Interviewer: A tyrosine stands out on this site, among leucines, a valine and a tryptophan. It belongs to our target, a cytoplasmic protein from Enterobacterales.

Target: MFRLTCIELNNGEFAVYINNHYLWSEDACGERLYLGEVLEQLSLMPGVETGTIQEAVPEDEEWNWNDIADRVLPSLSACREGVTVADHIARLQQYPQDALCMGTFWLADDFMSLNDSLTEGEIAEAMRVCYHSHDACIGFNWDTLQFAIDHVKGG

Starting minibinder, 65 residues: QSEIEKRIAEKILKSSSAKEWLDLLSEEELKAVESMFGVSLTKDEASEKAAVLIFRALKFIVQNQ

Here is the predicted structure of the unmutated complex.
């Protein structure tokens, strides 16, 4: 699944991303003759979805597009590779049932313990952010869950 | 999946820029891309911008399928 996103600023500048990957940006003065047609045809390709996000121009004059994108774009790769309880059961069932195993599991209740106003959709998105940001030297912990929640809630 | 589309995708993987990609495409392959997107890729500045966007998007898609 690919998500094609146009991020439009209130000064007329815009950028185009596919998932979290930068494709293109234009100043407010740019000519758009072919870009709309190209974006439309890309959106018709199998497995491509589109979206537009409106944002205000950052107050820091030395902003860059990737900082905006990191803040406003969802993590689509984590969503594609999301792991359910059933997935974990199926994986573990490939081993002898008396084999020693180490691990921890983070579930919706763990996210709700950090922020009890999260919706099911917000929890799922926070889990995707955790998965996308995973670093084997750090792992999943309360700090990574809180970071993902803060990301989902805009901040 | 047409043979032309396979050759276009193979050439996009070999290319590091839109210009390099367009130089590798045959006339038939170039026309196929132009027809798919409804734009000219070689005639003016707007065409060059379209070519860059198309190249970057398609290369990303081909690399990540």
């Amino acid at each position: 699944m690919f998500r094609l996103t146009c991020i439009e600023l209130n000064n007329g500048e815009f950028a185009v991303y596919i998932n979290n990957h930068y494709l293109w940006s234009e100043d407010a003065c740019g000519e758009r003759l072919y870009l709309g047609e190209v974006l439309e045809q890309l959106s018709l390709m199998p497995g491509v979805e589109t979206g537009t996000i409106q944002e205000a121009v950052p107050e820091d004059e030395e902003w860059n597009w990737n900082d905006i994108a990191d803040r406003v774009l969802p993590s689509l790769s984590a969503c594609r590779e999301g792991v359910t309880v059933a997935d974990h059961i199926a994986r573990l069932q490939q081993y002898p049932q008396d084999a020693l195993c180490m691990g921890t599991f983070w579930l919706a209740d763990d996210f709700m313990s950090l922020n009890d106003s999260l919706t099911e959709g917000e929890i799922a998105e926070a889990m995707r952010v955790c998965y996308h940001s995973h670093d084997a030297c750090i792992g999943f912990n309360w700090d990574t869950l809180q970071f993902a929640i803060d990301h989902v809630k805009g901040g | 999946q047409s043979e032309i589309e396979k050759r276009i995708a193979e050439k996009i993987l070999k290319s590091s820029s839109a210009k390099e990609w367009l130089d590798l495409l045959s006339e038939e392959e170039l026309k196929a891309v132009e027809s798919m997107f409804g734009v000219s890729l070689t005639k003016d500045e707007a065409s060059e911008k379209a070519a860059v966007l198309i190249f970057r998007a398609l290369k990303f898609i081909v690399q990540n399928q």

How do they meet?

Designer: That tyrosine is the target's Tyr34. The binder's fourth helix runs from it past Trp24, Val38 and Leu42 to Phe2, with the third helix alongside. Every structure and outcome here is a computer prediction, with no assay behind it.

Interviewer: In which direction does p.Phe37His + p.Leu53Trp push binding?

Designer: Downward, in the prediction. Binder Phe37 rests on target Val38, Gln41 and Leu42, whereas histidine only grazes that helix. Tryptophan trades Leu53's contacts with target Leu23 and Leu39 for others, including a hydrogen bond to Glu26. The binder shifts, perhaps to accommodate the ring.

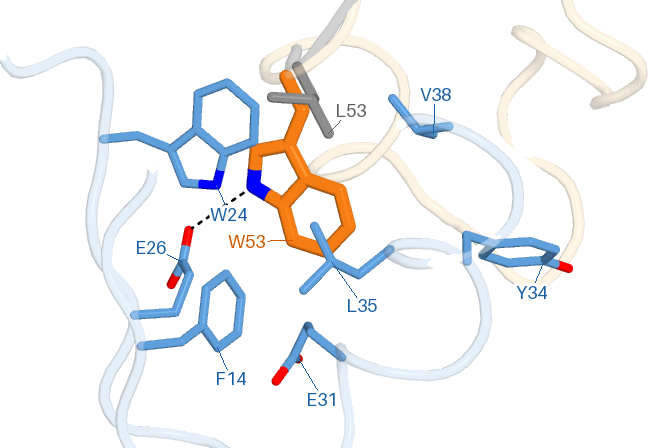
Close-up of p.Leu53Trp near target Trp24, Glu26 and Tyr34, with the old side chain gray, the new one orange and target residues blue. Only one of the repeated predictions is pictured each time, with dashes for its possible hydrogen bonds; the text goes by what most predictions agree on, which may be fewer bonds.

Interviewer: Is p.Met36Ala + p.Leu53Arg + p.Ala57Leu bad news for binding?

Designer: Yes, predicted binding suffers badly, and no reliable pose emerges. Arginine brings charge to a greasy patch, and leucine adds bulk where binder Ala57 meets target Leu42. Either could be responsible.

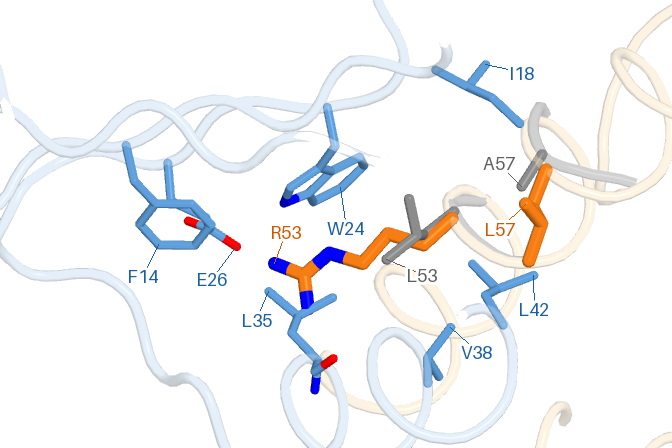
p.Leu53Arg + p.Ala57Leu laid onto the earlier pose, near target Val38 and Leu42.

Interviewer: How would p.Met36Arg + p.Lys49Gln + p.Val52Ala change engagement with the target?

Designer: It weakens modelled engagement. Binder positions 49 and 52 still touch target Trp24, but neutral glutamine loses Lys49's salt bridge to target Glu26, a plausible cause. Position 36 stays peripheral.

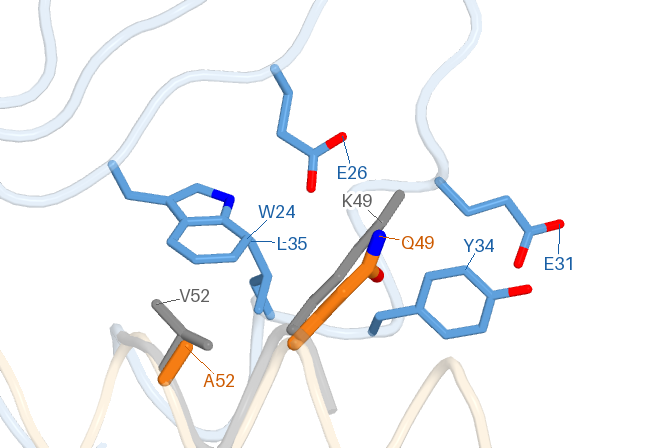
p.Lys49Gln + p.Val52Ala beside target Trp24 and Glu26.

Interviewer: True or false: p.Val52Thr + p.Ile61Met would cost some binding.

Designer: False; predicted binding gains, and this variant becomes the current lead. Threonine keeps valine's contact with target Trp24, and methionine keeps isoleucine's with Phe2, Ile18 and Met45. Binder Val39 also picks up target Glu37. Flexible methionine may fit its hydrophobic surroundings better, though the contacts hardly differ.

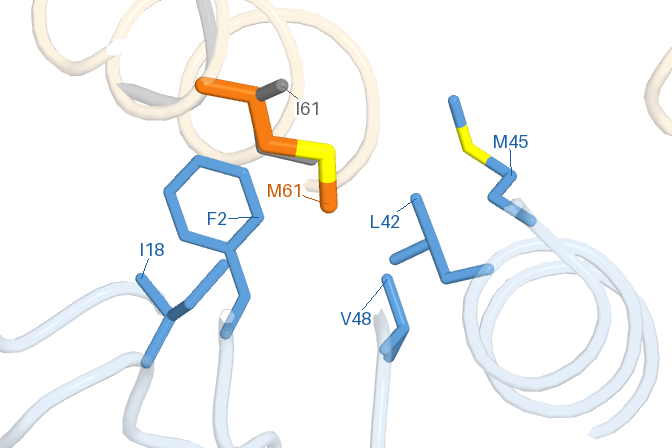
p.Ile61Met among target Phe2, Ile18, Met45 and Val48.

Interviewer: Does p.Ser15Ala + p.Met36Lys + p.Ser40Pro bring a gain in affinity?

Designer: Yes, computed affinity improves, so all three carry forward into the current lead. Binder Pro40 settles against target Tyr34, which serine only brushed; proline rings often pair well with aromatics. Lys36 skims target Gln41 and Met45, Ala15 has no stable contact, and Val39 lets go of target Glu37. No mutation can claim the gain alone.

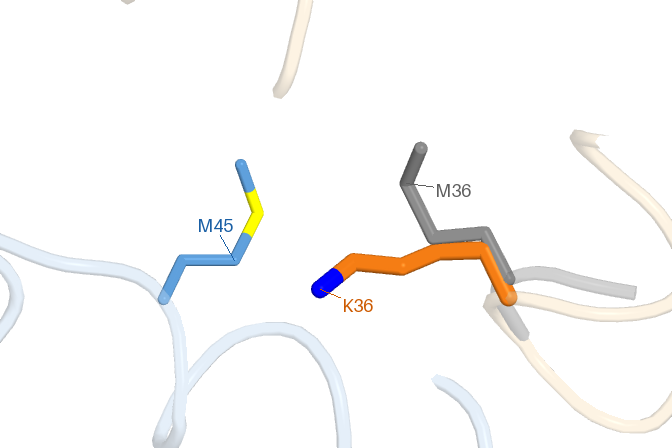
p.Met36Lys beside target Met45.

Interviewer: Which way does p.Pro40Phe + p.Ala50Phe + p.Thr52Gln move binding?

Designer: Sharply downward, the prediction says. Both phenylalanines touch more of the target around Tyr34 and Val38, and glutamine stays on Trp24. But binder Phe37 loses target Val38, and Lys49 loses a hydrogen bond it makes in the current lead to target Glu31's backbone. The rings may wedge the surfaces apart.

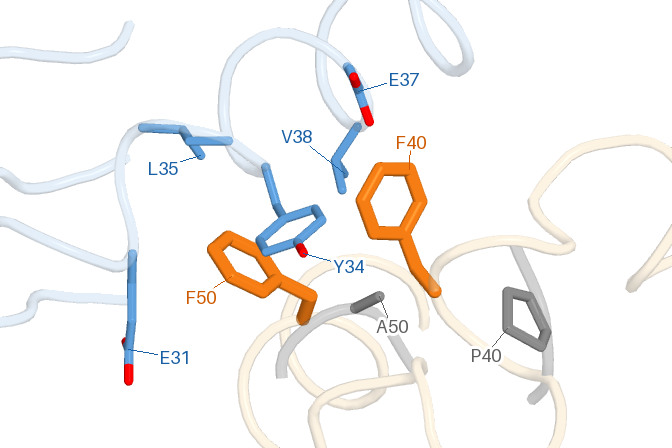
p.Ala50Phe + p.Pro40Phe around target Tyr34 and Val38.

Interviewer: Real talk, does p.Ala46Pro + p.Thr52Val hurt?

Designer: No, the prediction is roughly neutral, and the current lead stays. Proline keeps alanine's contacts with target Leu33 and Tyr34, and valine keeps Trp24. Restoring valine at no evident cost hints that Met61 drove the earlier gain, though the accompanying proline clouds that comparison.

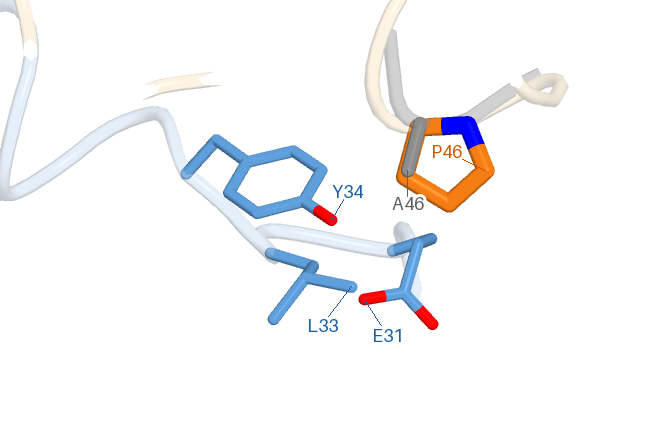
p.Ala46Pro next to target Leu33 and Tyr34.

Interviewer: What does p.Ala50Glu + p.Ile54Thr do to engagement?

Designer: It greatly weakens predicted engagement. Glutamate presses a charge against target Tyr34 and Val38, while threonine nearly gives up isoleucine's contact with Val38. Binder Val39 and Pro40 also leave Tyr34. This patch seems to prefer nonpolar partners.

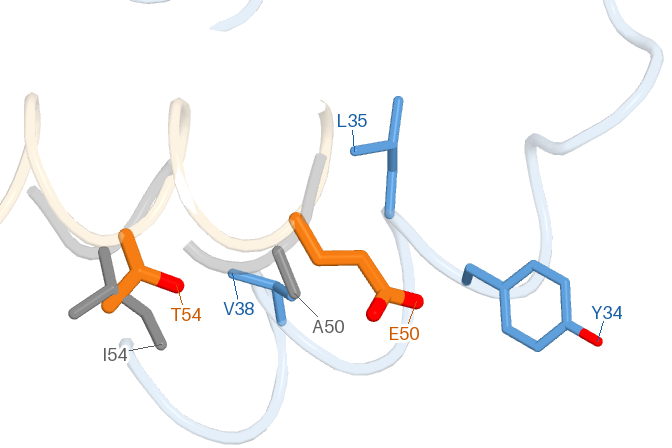
p.Ala50Glu + p.Ile54Thr facing target Tyr34, Leu35 and Val38.

Interviewer: True or false: p.Phe37Met + p.Lys49Gly + p.Ala50Glu sacrifices binding.

Designer: True, much of the modelled binding is lost. Methionine misses target Val38, and glycine forfeits lysine's salt bridge and hydrogen bond. Glutamate does hydrogen-bond to the target backbone at Tyr34 and Leu35, but apparently cannot compensate.

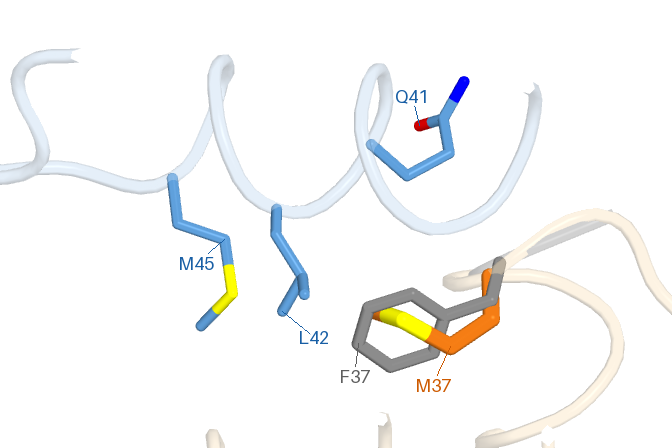
p.Phe37Met near target Gln41, Leu42 and Met45.

Interviewer: Is p.Lys49Glu + p.Leu53Asn + p.Leu58Tyr a gain-of-affinity combination?

Designer: No, it cuts expected affinity severely. With its charge reversed, binder position 49 leaves target Glu26 and pairs with Arg32. Polar asparagine abandons leucine's three hydrophobic partners for target Trp24, while tyrosine keeps Leu58's contact with Met45. The new salt bridge seems a poor exchange for those losses.

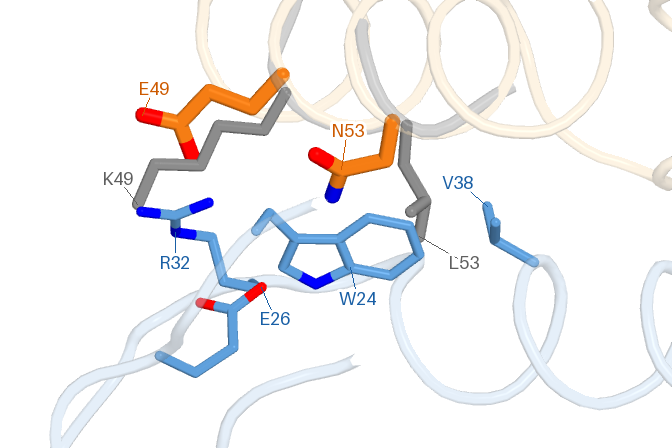
p.Leu53Asn + p.Lys49Glu with target Trp24, Glu26, Arg32 and Val38.

Interviewer: Where does p.Ala46Glu + p.Ala57Gln send binding?

Designer: Far downward in the prediction, with no trustworthy placement of the binder. Both alanines lie against largely nonpolar target residues, Ala46 on Leu33 and Tyr34, Ala57 on Leu42. Longer polar side chains probably fit poorly at one or both.

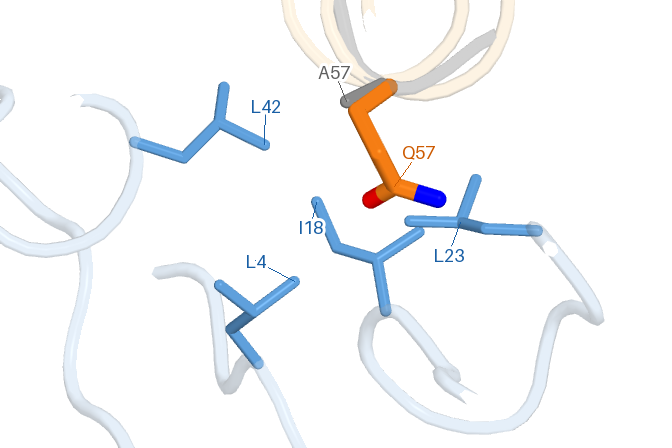
p.Ala57Gln laid onto the earlier pose, among target Leu4, Ile18, Leu23 and Leu42.

Interviewer: Is p.Ser47Asp + p.Ala50Val bad news?

Designer: Yes, predicted binding suffers. Aspartate loses serine's faint touch on target Tyr34. Valine leans on that ring more than alanine does, yet binder Ala46 loses both Leu33 and Tyr34, and Lys49's hydrogen bond goes. Even modest bulk at 50 may displace its neighbours.

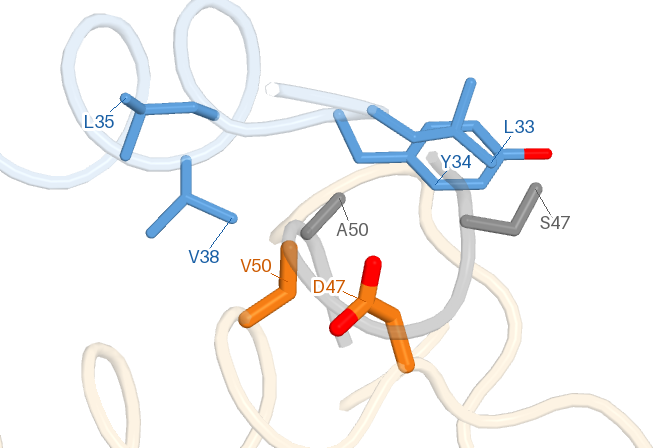
p.Ala50Val + p.Ser47Asp near target Leu33 and Tyr34.

Interviewer: How would p.Ala46Phe + p.Ala57Val + p.Gln65Val alter engagement?

Designer: Computed engagement weakens greatly. Phenylalanine swaps target Leu33 and Tyr34 for Glu31. Val57 reaches target Leu4 as well as Leu42, but binder Leu53 loses Leu23 and Leu39, which suggests crowding. Position 65 gives up only a glancing contact with target Phe2.

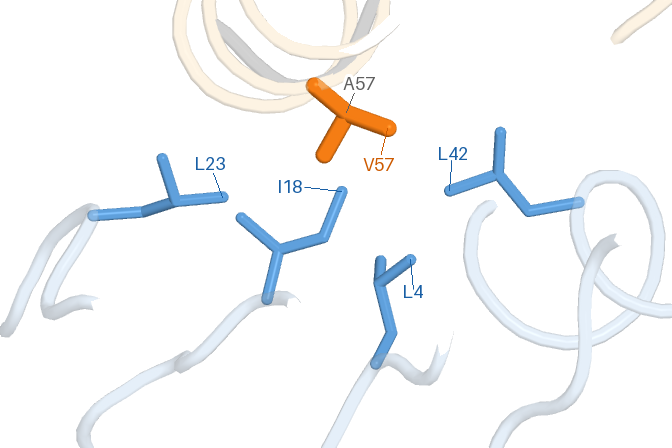
p.Ala57Val among target Leu4, Ile18, Leu23 and Leu42.

Interviewer: True or false: p.Lys49Asn + p.Ala57Leu + p.Met61Leu would cost binding.

Designer: True, the predicted loss is large, and the pose is too uncertain to read. Asparagine cannot form lysine's salt bridge, and position 57 grows again. Branched leucine may also fit differently from Met61, which in the current lead reaches target Val48 too.

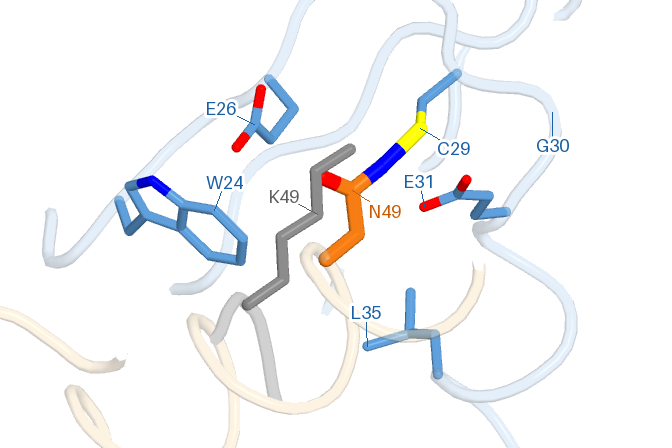
p.Lys49Asn near target Trp24, Glu26 and Glu31.

Interviewer: Does p.Phe37Leu + p.Ala46Gly + p.Lys49Asn raise affinity?

Designer: No, modelled affinity falls steeply. Leucine only skims target Gln41, glycine scarcely reaches Leu33 and Tyr34, and asparagine retains just Trp24. Three footholds shrink together, and new contacts with target Tyr34 and Leu35 don't appear to make up for them.

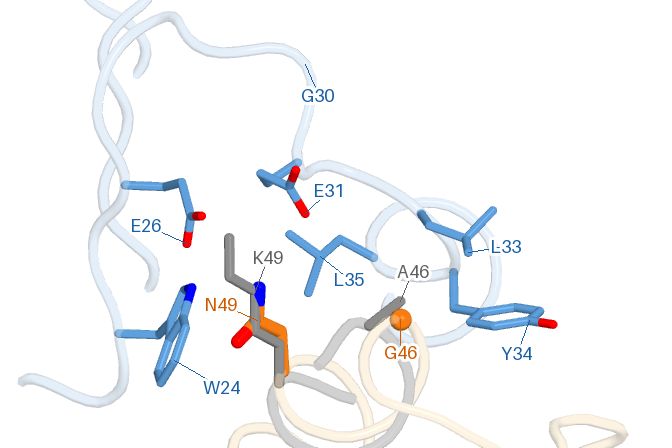
p.Lys49Asn + p.Ala46Gly near target Trp24, Glu26, Leu33 and Tyr34.

Interviewer: In which direction does p.Thr52Ser + p.Ala57Met + p.Met61Ala push binding?

Designer: Strongly downward by prediction, leaving no dependable pose. Serine offers target Trp24 less surface, methionine may overfill the space beside Leu42, and alanine would largely vacate the pocket by Phe2 and Ile18. I can't separate their effects.

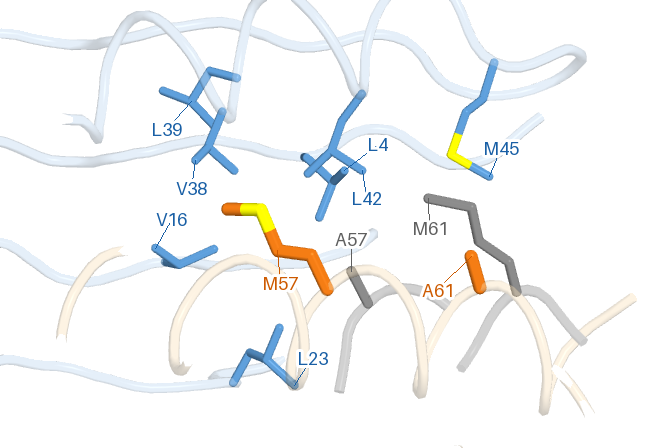
p.Ala57Met + p.Met61Ala near target Leu23, Leu42 and Met45.

Interviewer: Real talk, is p.Gln1Ser + p.Lys43Glu bad for binding?

Designer: No, good news: predicted binding rises, and this becomes the current lead. Neither binder position touches the target consistently, before or after. Binder Val39 regains target Glu37 and Ser47 settles on Tyr34, but the contacts don't explain how these mutations help.

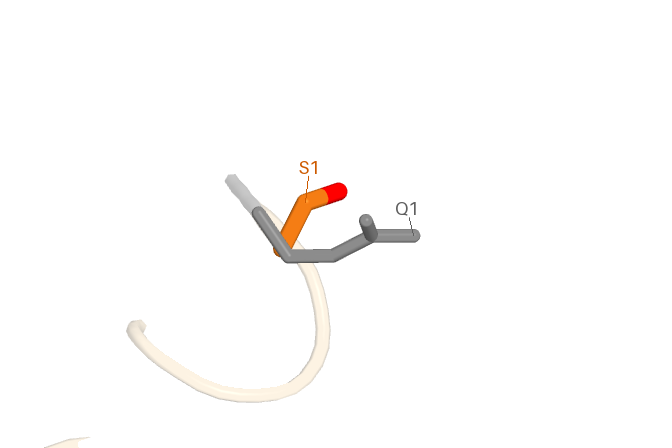
p.Gln1Ser, with no target residue close enough to draw.

Interviewer: Which design comes out best overall?

Designer: That one, with a confidently modelled interface and far better predicted binding than the start. It carries p.Gln1Ser + p.Ser15Ala + p.Met36Lys + p.Ser40Pro + p.Lys43Glu + p.Val52Thr + p.Ile61Met.

Final sequence: SSEIEKRIAEKILKASSAKEWLDLLSEEELKAVESKFGVPLTEDEASEKAATLIFRALKFMVQNQ

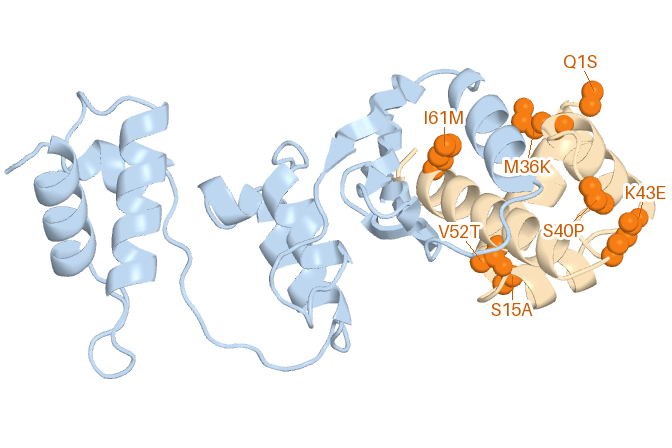
The whole final complex, target pale blue and binder pale orange, with side chains that differ from the start as orange spheres.

Interviewer: So what does this target want from a binder?

Designer: Mutations came in groups, so each preference is an inference. The predictions favor a hydrophobic core: binder Phe37, Leu53 and Ile54 around target Val38, with Phe60 and Met61 on target Phe2 and Ile18. Lys49 supplies a positive charge for target Glu26, and Arg56, never varied, hydrogen-bonds to target Leu23's backbone.

Elsewhere they favor compact side chains on the binder: proline at 40 and alanine or proline at 46 against target Tyr34, threonine or valine at 52 against target Trp24, and alanine at 50 and 57. They argue against enlarging those last two, putting polar or oversized residues at 53, and giving up Phe37 or Lys49, even when the replacement makes new contacts.